Substitutions in a nanobody against a putative TM nitroreductase

The target is the putative TM nitroreductase from Anaerosporobacter, possibly one domain of it, with this sequence: MDMYEAIWRRKSIYHYNMEALDEQMLRNIRAFLDRQILIKEDCKVDYAILCQLEQKKPIMNELGVEAPYFMVIYEHEVERYYLNAGYLLGQLSLYITSKGLGSCFVNMSFGKRGKGDKRIIAALAFGKPKTSSRLEPHKPKRIPIDYLCVYKEEVSQDIKKVMKAASVSPSCMNSQPWRFVVYHNRIHIFLKKDRMIKKWFHSEQMVDMGFMLSNLLMEAENLWLTTTIDYVDNLVEKPVKNYVYILSVVFE

The binder is a nanobody, numbered like the target by simple position along the chain, and it starts as: QVQLVESGGGLVQPGGSLRLSCAASRSIFNALYTGWYRQAPGKERESVASHLGRTTIIYADSVKGRFTISRDNAKNTVYLQMNSLKPEDTAVYYCTTLLPDQLELSWGQGTQVTVSS

Predicted structure:
Amino acid sequence: MDMYEAIWRRKSIYHYNMEALDEQMLRNIRAFLDRQILIKEDCKVDYAILCQLEQKKPIMNELGVEAPYFMVIYEHEVERYYLNAGYLLGQLSLYITSKGLGSCFVNMSFGKRGKGDKRIIAALAFGKPKTSSRLEPHKPKRIPIDYLCVYKEEVSQDIKKVMKAASVSPSCMNSQPWRFVVYHNRIHIFLKKDRMIKKWFHSEQMVDMGFMLSNLLMEAENLWLTTTIDYVDNLVEKPVKNYVYILSVVFE
Amino acid sequence: QVQLVESGGGLVQPGGSLRLSCAASRSIFNALYTGWYRQAPGKERESVASHLGRTTIIYADSVKGRFTISRDNAKNTVYLQMNSLKPEDTAVYYCTTLLPDQLELSWGQGTQVTVSS
């Protein structure tokens, strides 16, 4: 299975064999991450891989997932960092899936961990899924694509496939905060703000958006669609309540 | 290992154009990354334009609308069309790529671009 097929095979795995992965597999995962090939090349992602097998206390997360490994993302001062962090988590999720392993995207916003007391914001739990987890269907409730997308023009079947790939992305609390305005040659991407959150750019929602962009851009690549990431100035002249413009994907 | 050879640099007046080429010694069809960086005197090397994977294009804000990256997979060549050049674009331009069997970026030797009155 390649990373393109992994878009459709990935599911959240909650139960893992609590055993070490092969050393070569861990080296390959670390090499994959250290390349830091990201949508914002000047903003590297501060990450670590935590091994539960080397610790006596559970690695805490909001879902209570027990896994042998967690790839964790540390907090940062720059907002665009979180988009990159989500993208990297999404890329790792596809890579892990392509290797026959399981993963689960988790929030870890409690406590201080790692270097210099920086907070851990999000993580990808990963390892070998228990046999029961591989056999059980996992069907999170997805927002129908017609609610996520406003189609301003007729679009190709390829762009519809790209939107479908984006729509199957995981998100914190399954919030699915992405909203799209779609033209024949471009997608404008918006974050739907949670009204219960005081800060406009919540780091967890930006991580969700980055994870979704990983699926979106990978499906575009699978379909050989040339895209440019663009940040359109003054796209929205008036603030739209509860929505924030993030970026656009422009097709050739 | 992949060898990268840049060409097309030179001296140009403000508002002028140049086209850089980068020939790769191996197929770049499945490259995880291909792109252009630049380094001005006394500054850090910065990304200018890139392909992320095969089909996603990213530009630095400073060159958006003026520069266009492209590639010809059959010729294993990456191009940078630079229009409306400014003195601030003066730098050594480096071609770079990451192939699937590599752990680190490969770099060309660089080509000098000088934008001066």

Every structure and every binding outcome described here is computed, not measured, so experiments could turn out differently.

The first step combines p.Arg54Lys+p.Ile57Leu in CDR2 with p.Gln102Ser in CDR3. Within the binding region, this set is predicted to favor binding to the target, and it becomes the incumbent. Arg54 makes a salt bridge with target Glu221 and reaches Tyr4; Lys54 gives up both but still packs on Glu221 and Trp224 and keeps its backbone hydrogen bond to Glu221. Leu57 keeps the backbone pairing with Thr227 and Ile229 and adds packing on Thr226. Ser102 keeps the backbone hydrogen bond to Arg35. More contacts are lost than gained, so they do not explain the gain, and the three substitutions cannot be separated.

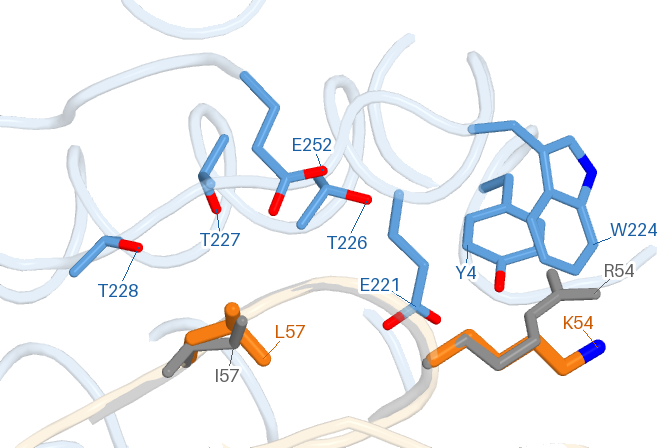
Close-up of p.Ile57Leu and p.Arg54Lys, with the old side chains in gray, the new ones in orange and target residues, including Glu221, Trp224, Thr226 and Thr228, in blue. Only one of the repeated predictions is pictured each time, with dashes for its possible hydrogen bonds; some don't hold up in repeat predictions, and the text doesn't count them.

The next step is p.Ile58Lys, in CDR2. Predicted binding affinity following this substitution turns out far lower, and the incumbent stays. Ile58 packs on target Ile39 and Ile229. Lys58 still touches both, and its side chain adds hydrogen bonds to the backbone of Leu38 and Ile39 and a salt bridge with Glu41, while the binder's Ser50 loses its hydrogen bond to Glu41. The likely problem is a charged group placed in a greasy contact, a cost the new polar bonds do not appear to repay.

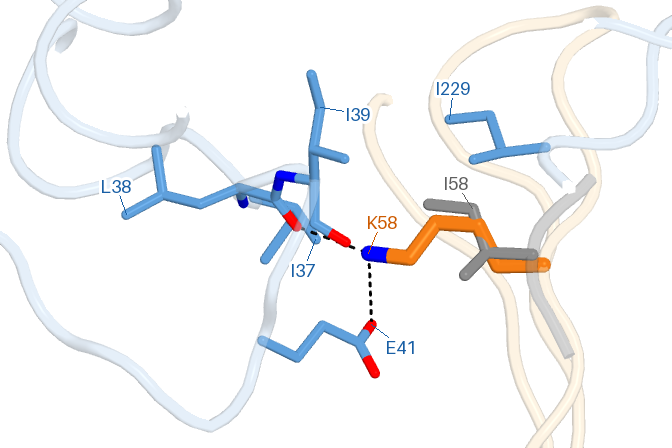
Close-up of p.Ile58Lys with target residues Ile37, Leu38, Ile39, Glu41 and Ile229.

In the following step, p.Leu52Tyr in CDR2 is paired with p.Ser102Arg in CDR3. The pair is probably a much worse binder, according to the model, and is not carried forward. In the incumbent, Leu52 packs on target Ile37, and Ser102 makes a backbone hydrogen bond to Arg35. The model cannot place the variant reliably, so its new contacts cannot be read. One plausible factor is that Arg102 brings a positive charge close to Arg35, which is also positive, but the larger Tyr52 may be equally to blame.

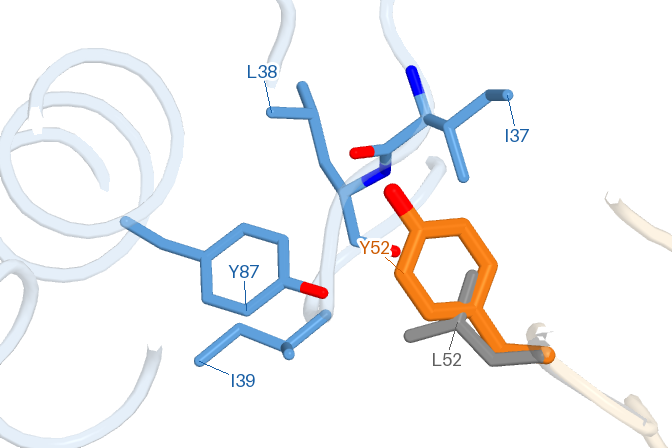
Close-up of p.Leu52Tyr, the variant laid onto the earlier design's pose, with target residues Ile37, Leu38, Ile39 and Tyr87.

A double change is then made to the binder: p.Phe29Val in CDR1 and p.Leu98Pro in CDR3. The predicted outcome for binding is a steep decline, and the incumbent stands. Phe29 packs on target Trp224, and Leu98 packs on Arg35 and Ile37; neither replacement holds a lasting contact. Ile58 also loses Ile229, while Thr56 gains a hydrogen bond to Thr227. Both new side chains are smaller, which probably leaves these surfaces uncovered, though the step does not show which loss matters more.

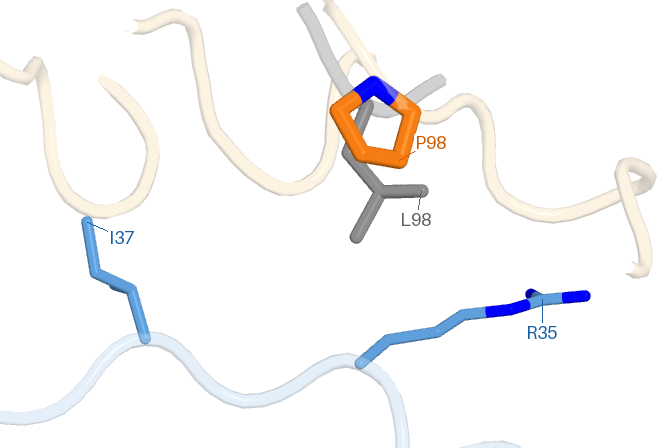
Close-up of p.Leu98Pro with target residues Arg35 and Ile37.

Next comes p.Phe29Leu+p.Leu32Asp in CDR1 with p.Tyr59Trp in CDR2. Within the binding region, this trio is predicted to disfavor binding strongly, and the incumbent is kept. Leu29 no longer holds on to target Trp224. Asp32 exchanges Leu32's packing on Arg35 for a salt bridge with that same residue, and Trp59 still packs on Thr228. Ile58 again loses Ile229. The new salt bridge evidently does not rescue the design; losing the aromatic ring at 29 may contribute, but the three effects are not isolated.

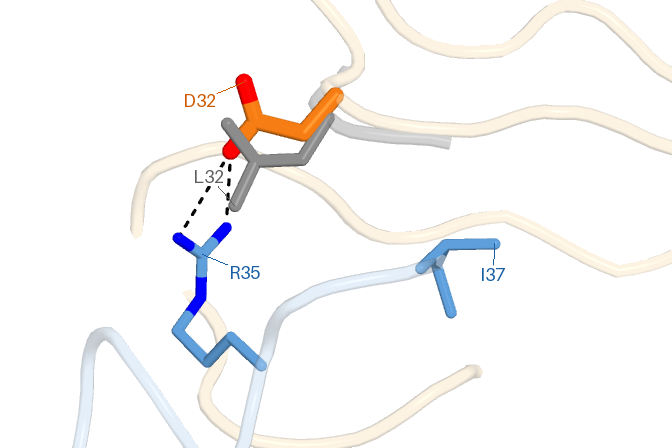
Close-up of p.Leu32Asp with target residues Arg35 and Ile37.

The step after that is p.Leu103Tyr, in CDR3. Predicted binding affinity following it turns out lower, and the incumbent remains. Leu103 sits at the edge of the interface, only grazing target Ala31 and Arg35, and Tyr103 loses even that. Tyrosine is bulkier and more polar, so it may suit this spot less well, but such faint contacts explain little.

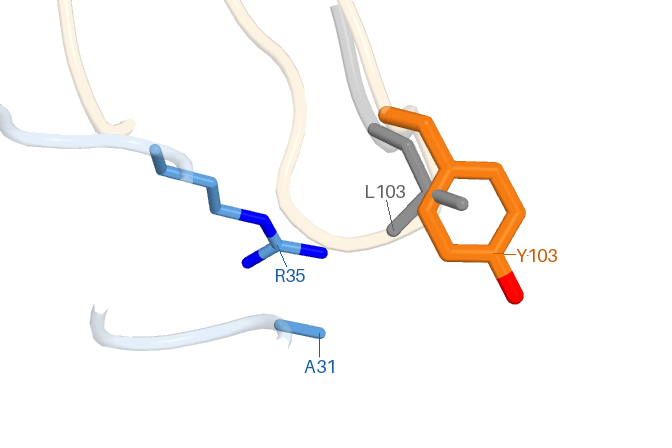
Close-up of p.Leu103Tyr with target residues Ala31 and Arg35.

CDR2 is changed again with p.Lys54Tyr. This is probably a far worse binder, the model suggests, so Lys54 stays in the incumbent. Lys54 packs on target Glu221 and Trp224 and makes a backbone hydrogen bond to Glu221. With Tyr54 the predicted placement is too uncertain to interpret. The simplest inference is that the site misses a positive charge beside the negative Glu221.

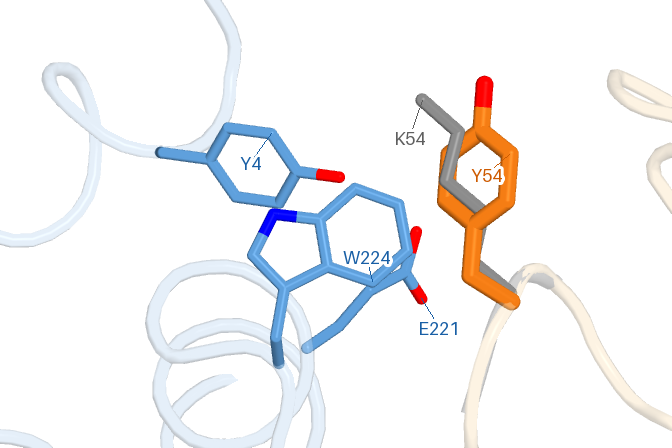
Close-up of p.Lys54Tyr with target residues Tyr4, Glu221 and Trp224.

Another change is made to the binder: p.Tyr59Asn in CDR2 together with p.Ser102Arg in CDR3. The predicted outcome for binding is a large decline, and the incumbent is unchanged. Tyr59 packs on target Thr228, and Ser102 makes its backbone hydrogen bond to Arg35. The variant's pose is again unreliable. Asparagine is smaller and lacks the aromatic ring, which may weaken the contact with Thr228, while Arg102 may again crowd Arg35 with like charge.

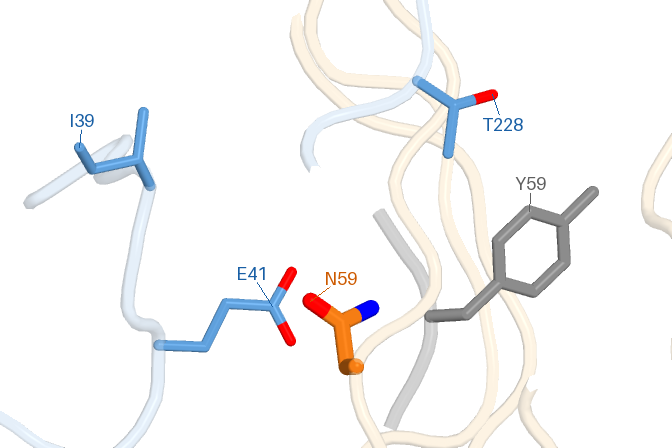
Close-up of p.Tyr59Asn, the variant laid onto the earlier design's pose, with target residues Ile39, Glu41 and Thr228.

The next step is p.Leu57Met alone. Within the binding region, this substitution is predicted to disfavor binding, and Leu57 is retained. Met57 keeps the backbone hydrogen bonds with target Thr227 and Ile229 and the packing on Thr226, but loses Thr228. Nearby, Thr56 gains a hydrogen bond to Thr227 and loses its packing on Leu217. Methionine is similarly greasy but more flexible, so it perhaps covers the threonines less well.

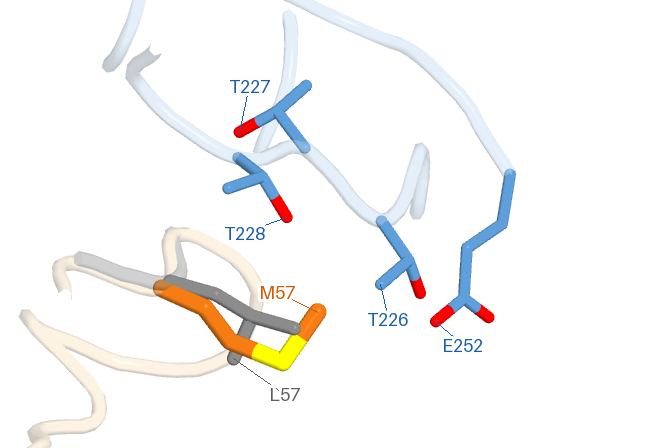
Close-up of p.Leu57Met with target residues Thr226, Thr227, Thr228 and Glu252.

Two CDR3 substitutions follow together, p.Leu98Phe+p.Leu103Trp. Predicted binding affinity after them is much lower, and the incumbent holds. Phe98 keeps target Arg35 but loses Ile37. Trp103 packs broadly, on Asn28, Ala31, Phe32 and Tyr95, and the binder's Asp61 gains a salt bridge with Lys40. Against that, Ile58 loses Ile229 and Ser102 loses its backbone bond to Arg35. The added bulk probably shifts the binder away from contacts it had, though which ring is responsible stays open.

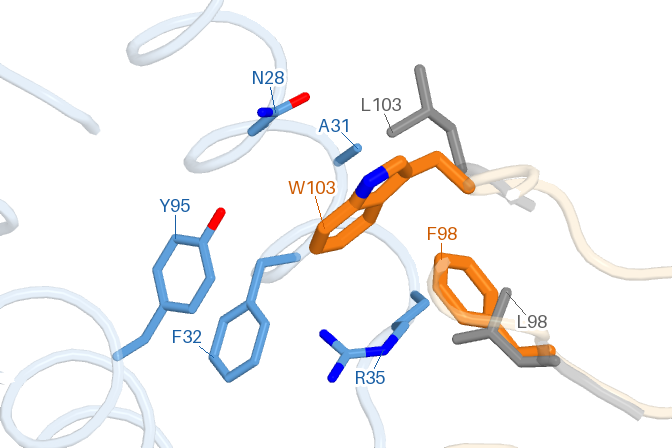
Close-up of p.Leu103Trp and p.Leu98Phe, the old binder laid onto the new pose, with target residues Asn28, Ala31, Phe32, Arg35 and Tyr95.

The following step is p.Gly53Arg, in CDR2. It is probably a better binder, by the model's estimate, and it becomes the incumbent. Gly53 has no side chain and only brushes target Glu221. Arg53 forms a salt bridge with Glu221, hydrogen-bonds to Tyr87 and packs on Met218. As the only substitution here, it can take the credit, and the likely reason is a long, positive side chain meeting a negative residue.

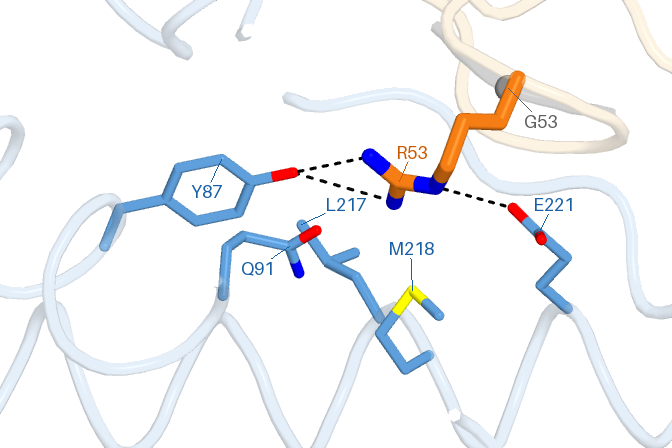
Close-up of p.Gly53Arg with target residues Tyr87, Gln91, Leu217, Met218 and Glu221.

Another change is made to the binder at position 57: p.Leu57Pro. The predicted outcome for binding is a severe decline, and the incumbent stays. Leu57 packs on target Thr226 and Thr228 and pairs through its backbone with Thr227 and Ile229. Pro57 keeps none of this, and the whole binder settles in a different pose. Proline has a stiffer backbone that is less able to hydrogen-bond, which probably disrupts the pairing.

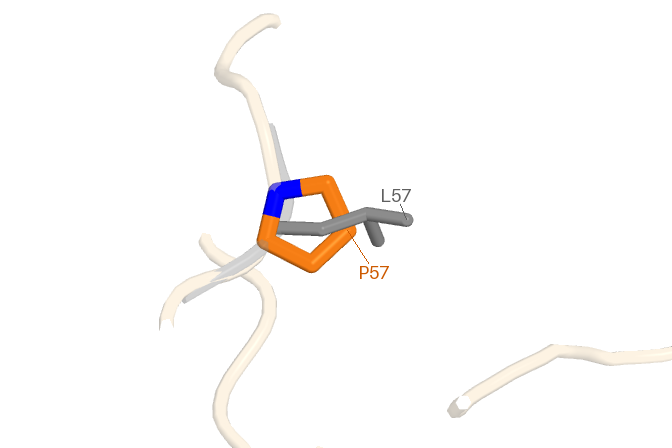
Close-up of p.Leu57Pro, the old binder laid onto the new pose, with no target residue close enough to be drawn.

The next step joins p.Leu57His+p.Tyr59Arg in CDR2 with p.Asp101Glu in CDR3. Within the binding region, the set is predicted to disfavor binding strongly, and it is dropped. Leu57 supplies the threonine packing and backbone pairing just described, Tyr59 packs on target Thr228, and Asp101 lies only at the fringe of Arg35. No dependable pose emerges for the variant. Two greasy or aromatic side chains give way to more polar ones, a plausible cause, but the parts are not tested separately.

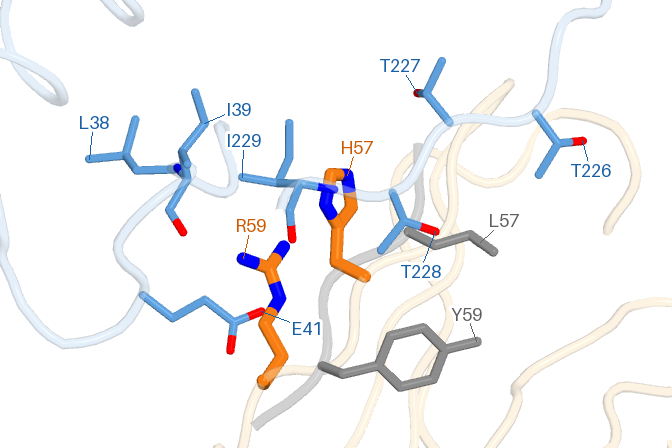
Close-up of p.Leu57His and p.Tyr59Arg, the variant laid onto the earlier design's pose, with target residues including Ile39, Glu41, Thr226, Thr228 and Ile229.

Next, p.Ser50Arg in CDR2 is combined with p.Leu98Arg in CDR3. Predicted binding affinity following the pair turns out higher, and it becomes the incumbent. Ser50 has no lasting contact in the previous design; the Arg50 side chain hydrogen-bonds to the backbone of target Leu38 and Ile39 and packs on Glu41. Arg98 still packs on Arg35, as Leu98 does, and its side chain adds a hydrogen bond to that residue's backbone. The binder's Tyr37 also gains a hydrogen bond to Glu41. Arg50 probably benefits from the nearby negative charge, but the two arginines are not separated.

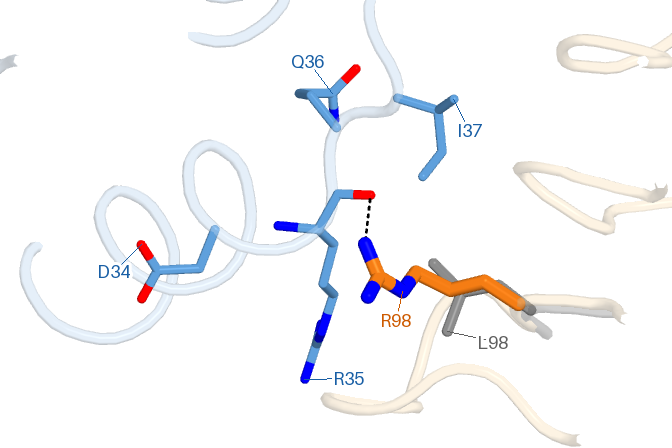
Close-up of p.Leu98Arg with target residues Asp34, Arg35, Gln36 and Ile37.

The last step is p.Arg53Phe. This is probably a much worse binder, the model indicates, and Arg53 stays. Arg53 packs on target Met218 and Glu221 and makes a salt bridge with Glu221. Phe53 has no trustworthy placement, but it cannot carry the charge that the salt bridge needs, which is the likely reason for the drop.

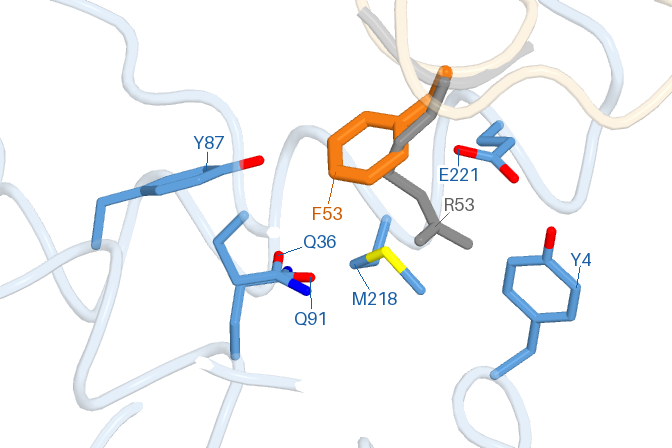
Close-up of p.Arg53Phe with target residues Tyr4, Gln36, Tyr87, Gln91, Met218 and Glu221.

The best design overall is therefore the one carrying p.Ser50Arg+p.Gly53Arg+p.Arg54Lys+p.Ile57Leu+p.Leu98Arg+p.Gln102Ser, predicted to bind far better than the start: QVQLVESGGGLVQPGGSLRLSCAASRSIFNALYTGWYRQAPGKERESVARHLRKTTLIYADSVKGRFTISRDNAKNTVYLQMNSLKPEDTAVYYCTTRLPDSLELSWGQGTQVTVSS

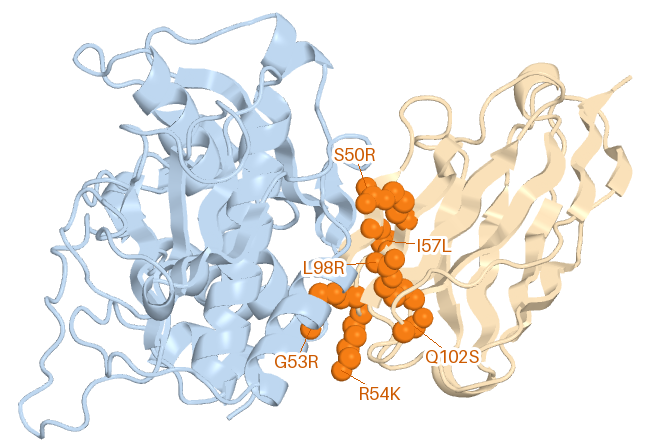
The whole final complex, with the target in pale blue, the binder in pale orange and the side chains that differ from the start as orange spheres.

What the predictions favor against this target is a CDR2 that pairs with the strand at Thr227 and Ile229 and has positive side chains on either side. Position 57 wants leucine: methionine is worse and proline far worse, each on its own, and histidine fails in company. Position 58 wants a greasy side chain against Ile39 and Ile229, not lysine. Position 53 wants arginine facing Glu221, not glycine or phenylalanine. Position 54 accepts lysine, with tyrosine far worse. Arginine at 50 looks useful near Glu41, though it is tested only alongside Arg98. The contrast with Lys58 is instructive: both reach the backbone of Leu38 and Ile39, so where a positive charge sits matters as much as what it touches.

Elsewhere the lessons are softer, since most come from combined substitutions. Phe29 against Trp224, Leu32 against Arg35, Leu52 against Ile37 and Tyr59 against Thr228 are best left alone, as every set that alters them is predicted to do far worse. At 98, arginine appears in a better design, while proline and phenylalanine appear in far worse ones. At 102, serine is tolerated and arginine is in two failing pairs, so extra positive charge there is a risk. Leucine suits 103 better than tyrosine, and tryptophan there, despite its many contacts, comes with a much worse prediction. New contacts, then, are worth having only if the established ones survive.